Reading an antibody's grip on a DUF2845 domain-containing protein, one mutation at a time

The surface that the binder covers on this target, a DUF2845 domain-containing protein from Aliiglaciecola, is mostly the face of a β-sheet. Greasy side chains such as V68, L72, I83, V85, V90 and V92 line it, with the charged residues R70 and E93 among them. Polar loops surround it: Y23 to D25, K35 to G37, and the lysine-bearing stretch from L56 to V66. The strand ending in N96, G97 and P98 forms one edge.

Target sequence: MVFNFKRKCILGLCLIFSAGSAYADSMRCGSKLIKTGDSTIDVLLKCGDPNYKEDLSKHQKKHTRVNVERHLYKREKGQLQKILVFHDGVLVEIQNGPRN

The binder is an antibody Fv. Its heavy chain residues are marked H: and its light chain residues L:, while target residues have no prefix. Numbering simply runs along each chain.

Starting binder, heavy then light chain: VH: QVQLVQSGAEVKKPGSSVKVSCKASGGSFRISTISWVRQAPGQGLEWMGSILPVFDMTNYAQKFQGRVTITADESTSTAYMELSSLRSEDTAVYYCARGITASGDHWGQGTLVTVSS VL: DIQMTQSPSSVSASVGDRVTITCRASQGISISVNWYQQKPGKAPKLLIYAAYFLQSGVPSRFSGSGSGTDFTLTISSLQPEDFATYYCQQLSSGRTFGQGTKVEIK

Structure prediction before any mutation:
Amino acid sequence: MVFNFKRKCILGLCLIFSAGSAYADSMRCGSKLIKTGDSTIDVLLKCGDPNYKEDLSKHQKKHTRVNVERHLYKREKGQLQKILVFHDGVLVEIQNGPRN
Amino acid sequence: QVQLVQSGAEVKKPGSSVKVSCKASGGSFRISTISWVRQAPGQGLEWMGSILPVFDMTNYAQKFQGRVTITADESTSTAYMELSSLRSEDTAVYYCARGITASGDHWGQGTLVTVSS
Amino acid sequence: DIQMTQSPSSVSASVGDRVTITCRASQGISISVNWYQQKPGKAPKLLIYAAYFLQSGVPSRFSGSGSGTDFTLTISSLQPEDFATYYCQQLSSGRTFGQGTKVEIK
Repeated sequence: MVFNFKRKCILGLCLIFSAGSAYADSMRCGSKLIKTGDSTIDVLLKCGDPNYKEDLSKHQKKHTRVNVERHLYKREKGQLQKILVFHDGVLVEIQNGPRN
Repeated sequence: QVQLVQSGAEVKKPGSSVKVSCKASGGSFRISTISWVRQAPGQGLEWMGSILPVFDMTNYAQKFQGRVTITADESTSTAYMELSSLRSEDTAVYYCARGITASGDHWGQGTLVTVSS
Repeated sequence: DIQMTQSPSSVSASVGDRVTITCRASQGISISVNWYQQKPGKAPKLLIYAAYFLQSGVPSRFSGSGSGTDFTLTISSLQPEDFATYYCQQLSSGRTFGQGTKVEIK
């Protein structure tokens, strides 16, 4: 992933410094990459325990029960926090949270 | 059950702004992602942006960055989308959608915004 | 943003036919794809999320597959209520829709 801050600095005319944020959503832990489709165990082995977990299964419609969990990873100071949504132990969405 | 009710149709002049509301009922507003998607006449779907109210966290489509503002009021369970500097090509039906994921499992009825001189 | 190229743009089919619609992403997006159905004058309806998870209340004749860049929505036996326009959407970077596939009665 190329992080290009140099493009932002031409007299404010370079409003493209966030172009790097157009890359696919993922979470990196050391050399390991988390993508949608990973299992809960895959994420645990690659990234360790999340800072917080939520069980959202109770927000399902009465006639369908899918185990839904939402995990928060705070990350390093200054990084965007990551919100991981799991359905039946499969990572289905990675969202950015507030900056740590 | 869960319902999303949007504000009524609007007719706007070029250069003005429009603010569309989306009132959710049936709970879970705070923890649900609310997304805004528009559809110009005879055209496909276009995602504009999303908000997660619990974190007040917004994500905007690059095309609309700088023109769109999405907000949420937890006390009224209402999300808002404001689009500024309107042009004729902004004529569309504007939808809100709700879900635990940004994908949305419930949709509002749509709000027609017509931009004409 | 990631482009989603959907094909075909339309298909004529009869009740009982198997219908297959594909989307190709301009870059890898793992399983971050949704499929929607839309009928004229109505809001879209979510069918499939995360490439292959069936949304609650959606008939089992709908299925999704794919990972990476190539994704497929399949209707195993087309029913009269399935004549509609179908959209894929990527959720990996931005939330870009494909241009749609209109399924019409033959």

At the start, H:F55 rests against I83 and P98, H:M57 covers G97 and P98, and H:I100 meets L56. On the light chain, L:R95 forms a salt bridge with E93, L:Y49 hydrogen-bonds to H87, and L:I31 and L:S32 hold T36.

Every structure and outcome here is computed, not measured, so real binding may differ. Each round mutates the parent sequence, meaning the best design so far, and only a predicted improvement is carried forward.

I wonder if you could help me understand the effect of H:S32D + H:M57N + H:T58P + L:Q55E on how well the binder recognises the target. Recognition is predicted to improve, and all four mutations join the parent sequence. At the tip of the second heavy loop, M57 touches G97 and P98, while N57 keeps only P98. The other three positions have no steady contact before or after. The contacts therefore don't explain the gain, and no single mutation can claim it.

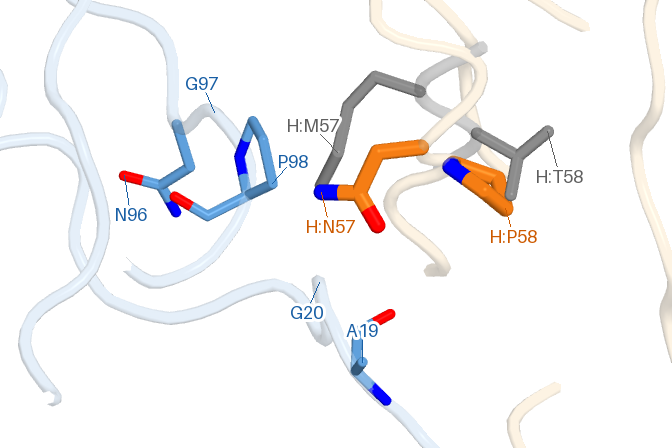
Close-up of H:M57N + H:T58P, with old side chains gray, new ones orange, and target residues including N96, G97 and P98 blue. Only one of the repeated predictions is pictured each time, with dashes for its possible hydrogen bonds; the text goes by what most predictions agree on, which may be fewer bonds.

Tell me plainly whether H:N57R + L:S30H + L:L91I + L:R95L helps or harms the binder's binding. It harms it, by prediction. R57 still covers P98 and adds a hydrogen bond to the backbone of G97. In the light chain loops, H30 trades T36 for Y23 and K35, and I91 settles against E93. L95, however, touches nothing steadily, where R95 had paired with D25 and E93. Losing that charge pairing may account for the drop, though four mutations moved together.

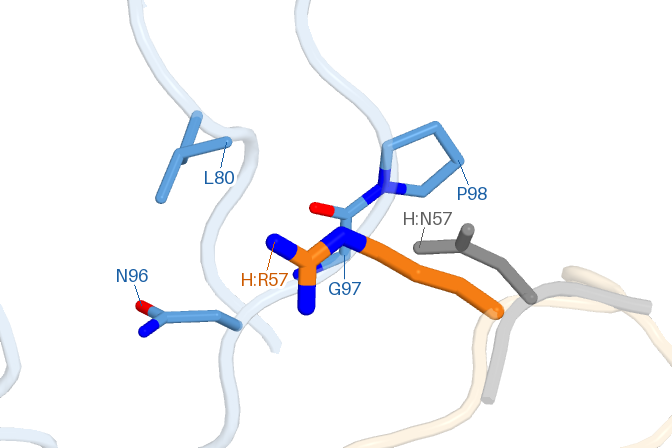
Close-up of H:N57R near target residues N96, G97 and P98, with the old binder laid onto the new pose.

Pick the right word for the H:V54I + L:L91S variant's binding: stronger or weaker? Stronger, the model expects, so both mutations are kept. H:54 has no steady contact with either side chain. In the third light loop, L91 sits loosely by D25 and E93, while S91 stays near D25 alone. Nearby, L:F53 now also covers V92. A small polar serine may simply suit these acidic neighbours better than leucine does, but the two mutations are not separated.

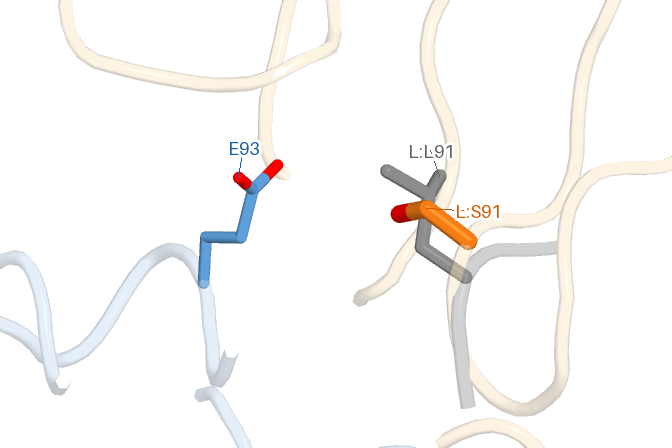
Close-up of L:L91S beside target residue E93.

Does the L:E55Q + L:R95L variant retain less affinity for the target than the parent sequence? Yes, far less is predicted. In the parent, E55 has no steady contact, while R95 forms its salt bridge with E93. The variant's pose is too uncertain for its new contacts to be read. Leucine carries no charge to pair with E93, which is a likely reason, though E55Q changes at the same time.

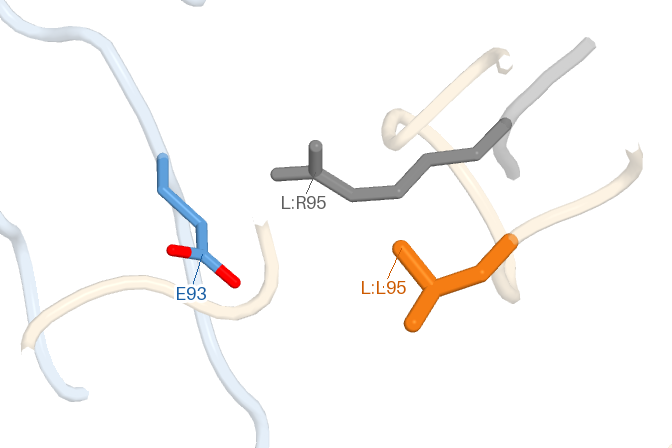
Close-up of L:R95L beside target residue E93.

I wonder if you could help me understand the effect of H:F55V + H:N57M on how well the binder recognises the target. Recognition is predicted to suffer. Both residues sit in the second heavy loop. F55 spans L72, I83 and P98, but V55 reaches only P98. M57 swaps P98 for G97, and H:N59 loses its hydrogen bond to the backbone of N96. Valine is probably too small to fill phenylalanine's place on this greasy patch.

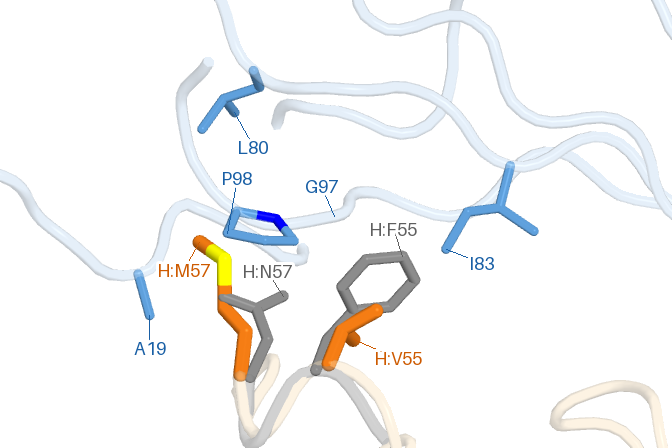
Close-up of H:F55V + H:N57M near target residues I83, G97 and P98, with the old binder laid onto the new pose.

Tell me plainly whether H:I100Q + H:S103Y helps or harms the binder's binding. Harms, according to the model. In the third heavy loop, I100 lies against L56, V68 and V85, and Q100 keeps none of them. Y103 only grazes L56, Q60 and R70. The whole pose shifts: H:I31 moves from H59 to R70, H:F55 leaves L72, and H:N57 leaves P98. A polar glutamine is likely a poor match for valines and a leucine.

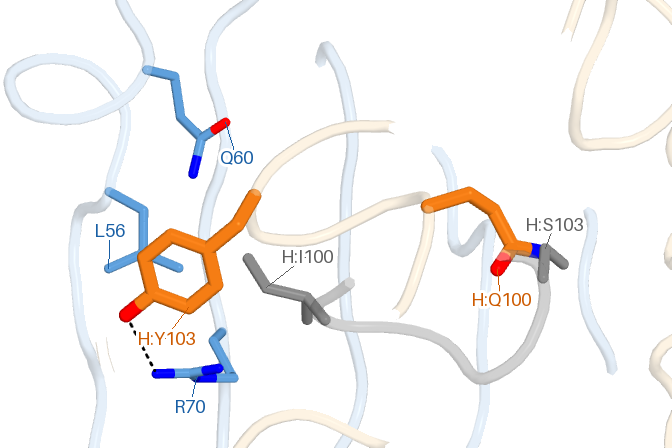
Close-up of H:I100Q + H:S103Y near target residues L56, Q60 and R70, with the old binder laid onto the new pose.

Pick the right word for the H:T33H + H:F55D + H:N57H + L:S92Y variant's binding: stronger or weaker? Much weaker, by prediction. H33 keeps the hydrogen bond to Q95 and also packs against it, H57 still covers P98, and L:Y92 shares a backbone hydrogen bond with D25. But D55 loses L72 and I83, H:I100 loses V68, and H:T101 loses V85. A charged aspartate probably sits badly on greasy residues, though the round doesn't isolate it.

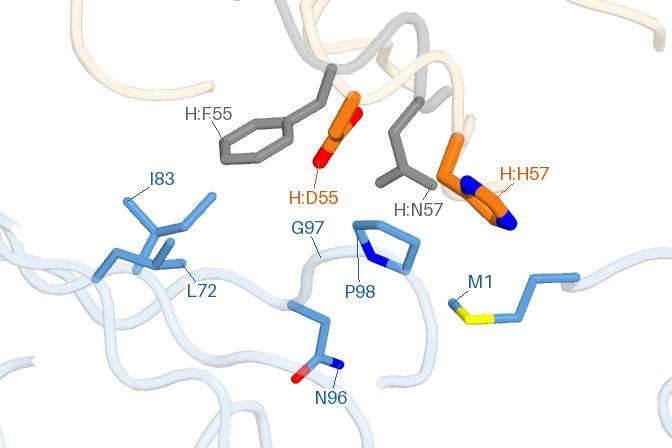
Close-up of H:F55D + H:N57H near target residues L72, I83, G97 and P98.

Does the H:L52M + H:T101Y + L:Y49W + L:S92N variant retain less affinity for the target than the parent sequence? Yes, far less is expected. In the parent, L52 lies near R70, I83 and Q95, and T101 rests on V85 and E93. Y49 covers H87 and V92 and hydrogen-bonds to H87, while L:S92 sits near D25. The variant gives no trustworthy pose. Extra bulk from Y101 and W49 may crowd surfaces that already fit closely, but no one mutation can be blamed.

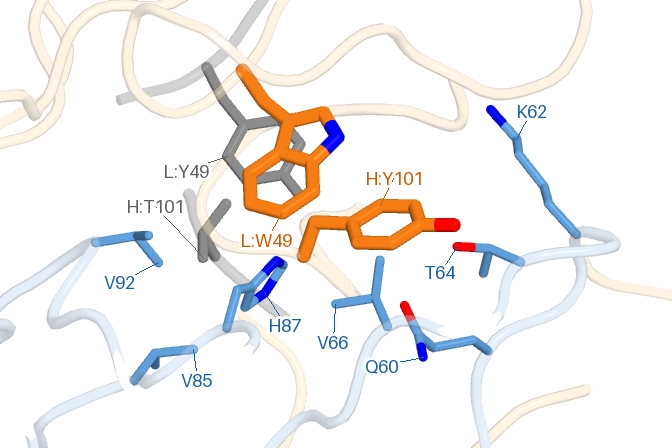
Close-up of H:T101Y + L:Y49W near target residues V85, H87 and V92, with the variant laid onto the earlier design's pose.

I wonder if you could help me understand the effect of H:N57M + H:G99S on how well the binder recognises the target. Recognition is predicted to suffer. M57 covers both G97 and P98, one more than N57, and position 99 touches nothing steadily either way. Yet the pose shifts. H:F55 gives up L72 for G97, H:I31 leaves H59 for R70, and H:N59 lets go of the N96 backbone. H:T101 gains a backbone hydrogen bond to H87. The contacts don't show which mutation causes the shift.

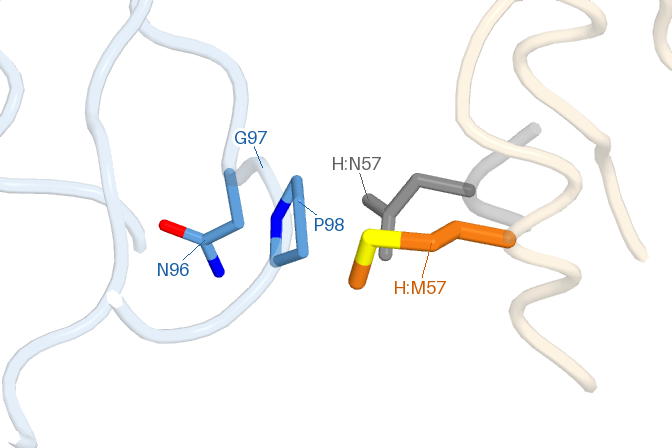
Close-up of H:N57M near target residues N96, G97 and P98.

Tell me plainly whether H:I100D + L:S30N helps or harms the binder's binding. It does great harm, the model predicts. D100 abandons L56, V68 and V85 and ends up loosely beside E93 and Q95. The pose shifts, costing H:F55 its hold on L72 and H:N57 its hold on P98. There are gains too: L:N30 hydrogen-bonds to D25, and H:D32 pairs with R70. Aspartate's negative charge near E93 probably repels, and the new bonds don't seem to compensate.

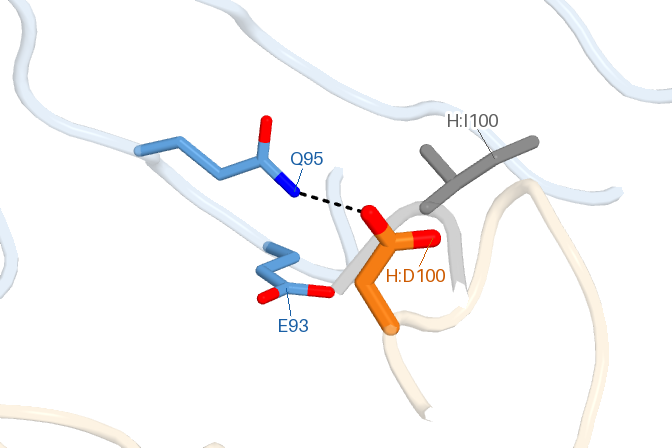
Close-up of H:I100D near target residues E93 and Q95, with the old binder laid onto the new pose.

Pick the right word for the H:T33S + L:S30V variant's binding: stronger or weaker? Much weaker, by prediction. In the first heavy loop, T33 hydrogen-bonds to Q95, while S33 has no steady contact. In the first light loop, V30 rests on K35, where S30 only brushed K35 and T36. Losing the Q95 bond may matter, but serine could in principle form one too, so these small changes don't fully explain so large a drop.

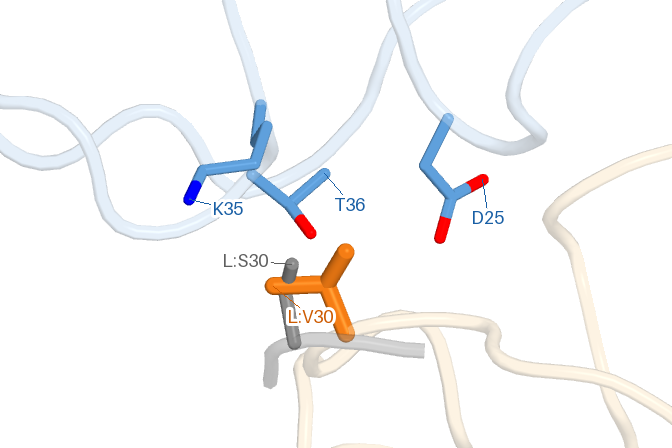
Close-up of L:S30V near target residues D25, K35 and T36.

Does the H:N57Y + L:S93E variant retain less affinity for the target than the parent sequence? No, it is predicted to retain about the same, and the parent sequence stands. Y57 spreads over N96, G97 and P98. L:E93 leaves A24 and D25 and rests on A22, while H:D105 and L:E55 both reach K61, the latter through a salt bridge. A larger aromatic ring plausibly covers more surface, but here extra contacts bring no predicted gain.

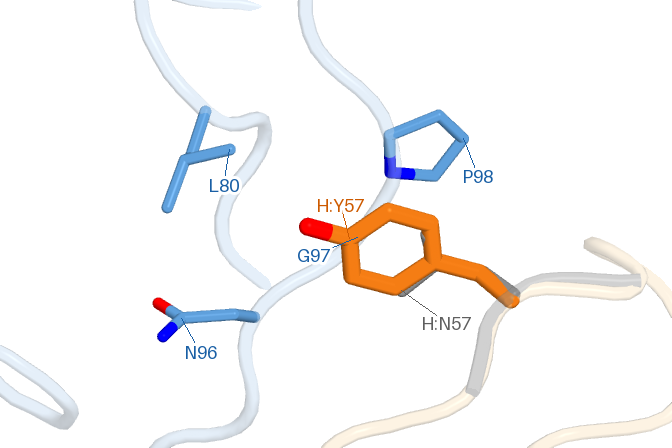
Close-up of H:N57Y near target residues N96, G97 and P98.

I wonder if you could help me understand the effect of H:L52R + L:I31M on how well the binder recognises the target. Recognition is predicted to suffer badly. M31 keeps everything I31 had: the backbone hydrogen bond to T36 and the packing on T36 and G37. R52 packs on Q95 and bonds to the backbone of N96, yet H:F55 loses L72 and H:N59 loses its own N96 bond. Putting a positive charge where L52 sat near R70 may be the trouble.

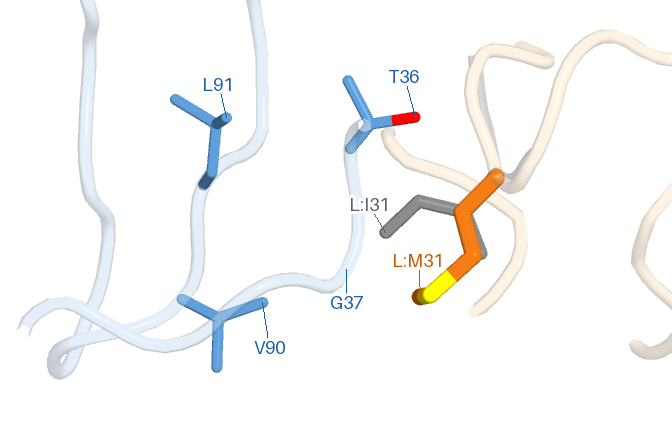
Close-up of L:I31M near target residues T36, G37, V90 and L91.

Tell me plainly whether L:I31R + L:S91P helps or harms the binder's binding. It is expected to do great harm. In the parent, I31 packs on T36 and G37 and its backbone bonds to T36, while S91 lies near D25. No reliable pose emerges for the variant, so its contacts can't be compared. Arginine may be unwelcome because K35, also positive, is close by, but the proline could equally be responsible.

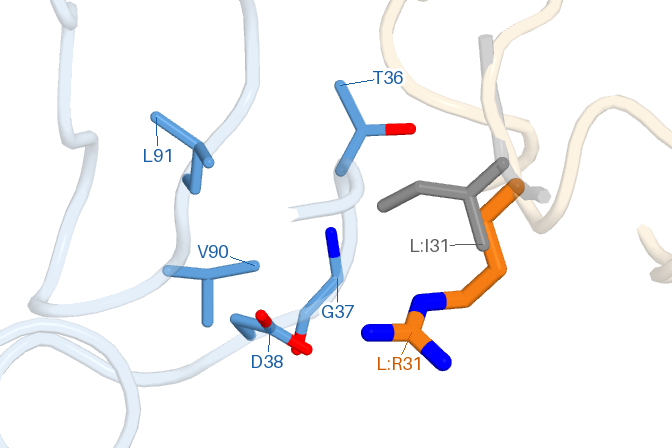
Close-up of L:I31R near target residues T36, G37, V90 and L91, with the variant laid onto the earlier design's pose.

Pick the right word for the H:F55L + L:I31N + L:S32L + L:G94K variant's binding: stronger or weaker? Much weaker, the model says, again without a dependable pose. The parent has F55 on L72, I83 and P98, I31 on T36 and G37, and G94 near D25. S32 bonds to T36 through both backbone and side chain. Leucine's side chain cannot form that hydrogen bond, which may contribute, but four mutations share the result.

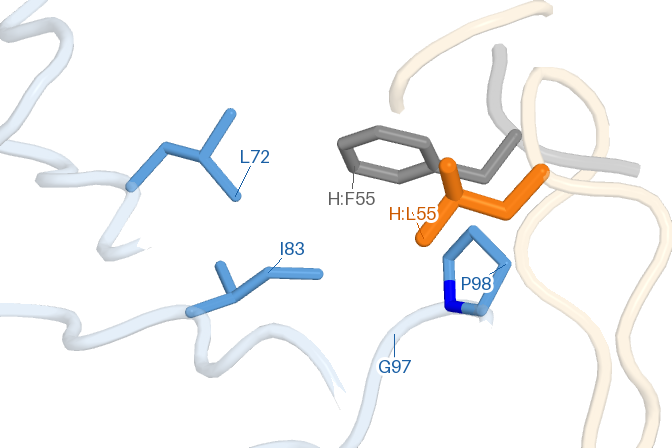
Close-up of H:F55L near target residues L72, I83, G97 and P98, with the variant laid onto the earlier design's pose.

Does the H:P53L + L:Y52F variant retain less affinity for the target than the parent sequence? No, it is predicted to hold more, and both mutations are carried forward. Neither position touches the target steadily, before or after. The visible changes are next door: H:L52 now packs on Q95, and H:F55 adds Q81 and G97. The mutations may help indirectly by resettling that loop, though the contacts can't confirm it.

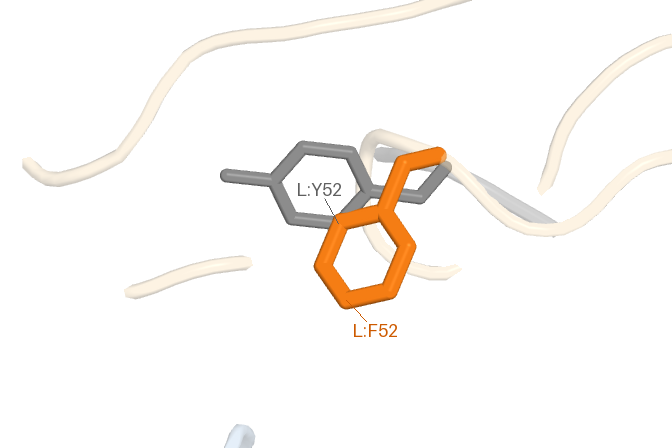
Close-up of L:Y52F, with no target residue close enough to be drawn.

That last variant is the overall best, and it is predicted to be far better than the starting binder. It carries H:S32D, H:P53L, H:V54I, H:M57N, H:T58P, L:Y52F, L:Q55E and L:L91S.

Final binder, heavy then light chain: VH: QVQLVQSGAEVKKPGSSVKVSCKASGGSFRIDTISWVRQAPGQGLEWMGSILLIFDNPNYAQKFQGRVTITADESTSTAYMELSSLRSEDTAVYYCARGITASGDHWGQGTLVTVSS VL: DIQMTQSPSSVSASVGDRVTITCRASQGISISVNWYQQKPGKAPKLLIYAAFFLESGVPSRFSGSGSGTDFTLTISSLQPEDFATYYCQQSSSGRTFGQGTKVEIK

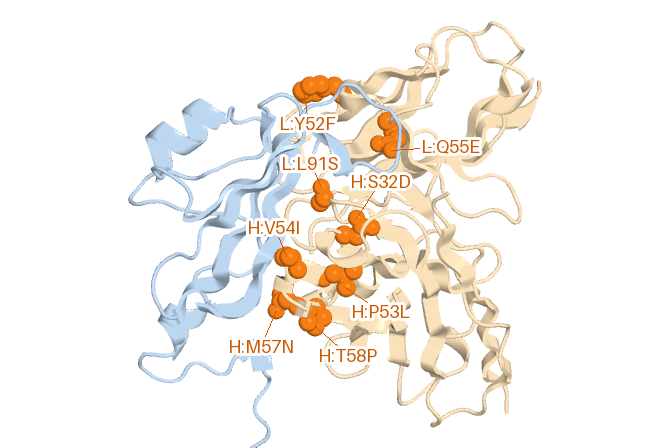
The whole final complex, target pale blue and binder pale orange, with the side chains that differ from the start shown as orange spheres.

So what does this target want from a binder? The predictions favor a large aromatic at H:55, over L72, I83 and P98; valine, aspartate and leucine all came with losses. They favor a greasy side chain at H:100 against L56, V68 and V85, where glutamine and aspartate fared badly. At L:95 they favor a positive charge to meet E93, since both rounds with leucine there lost ground.

Other positions look worth keeping, with less certainty: H:T33 for Q95, L:S32 and L:I31 for T36, L:Y49 for H87, and H:L52 beside Q95. H:57 is subtler. Asparagine serves well and tyrosine about equally, while rounds with methionine, arginine or histidine fell behind, always in company. Acidic residues seem to suit the lysine-rich edge: in the final model, H:D32 pairs with K61 and L:E55 with K62.

What to avoid, then, is charge on the greasy sheet, negative charge near E93, and trusting a new contact for its own sake. Several variants gained contacts and were still predicted to bind less well. Since nearly every round combined mutations, these are leanings to test one at a time, not settled rules.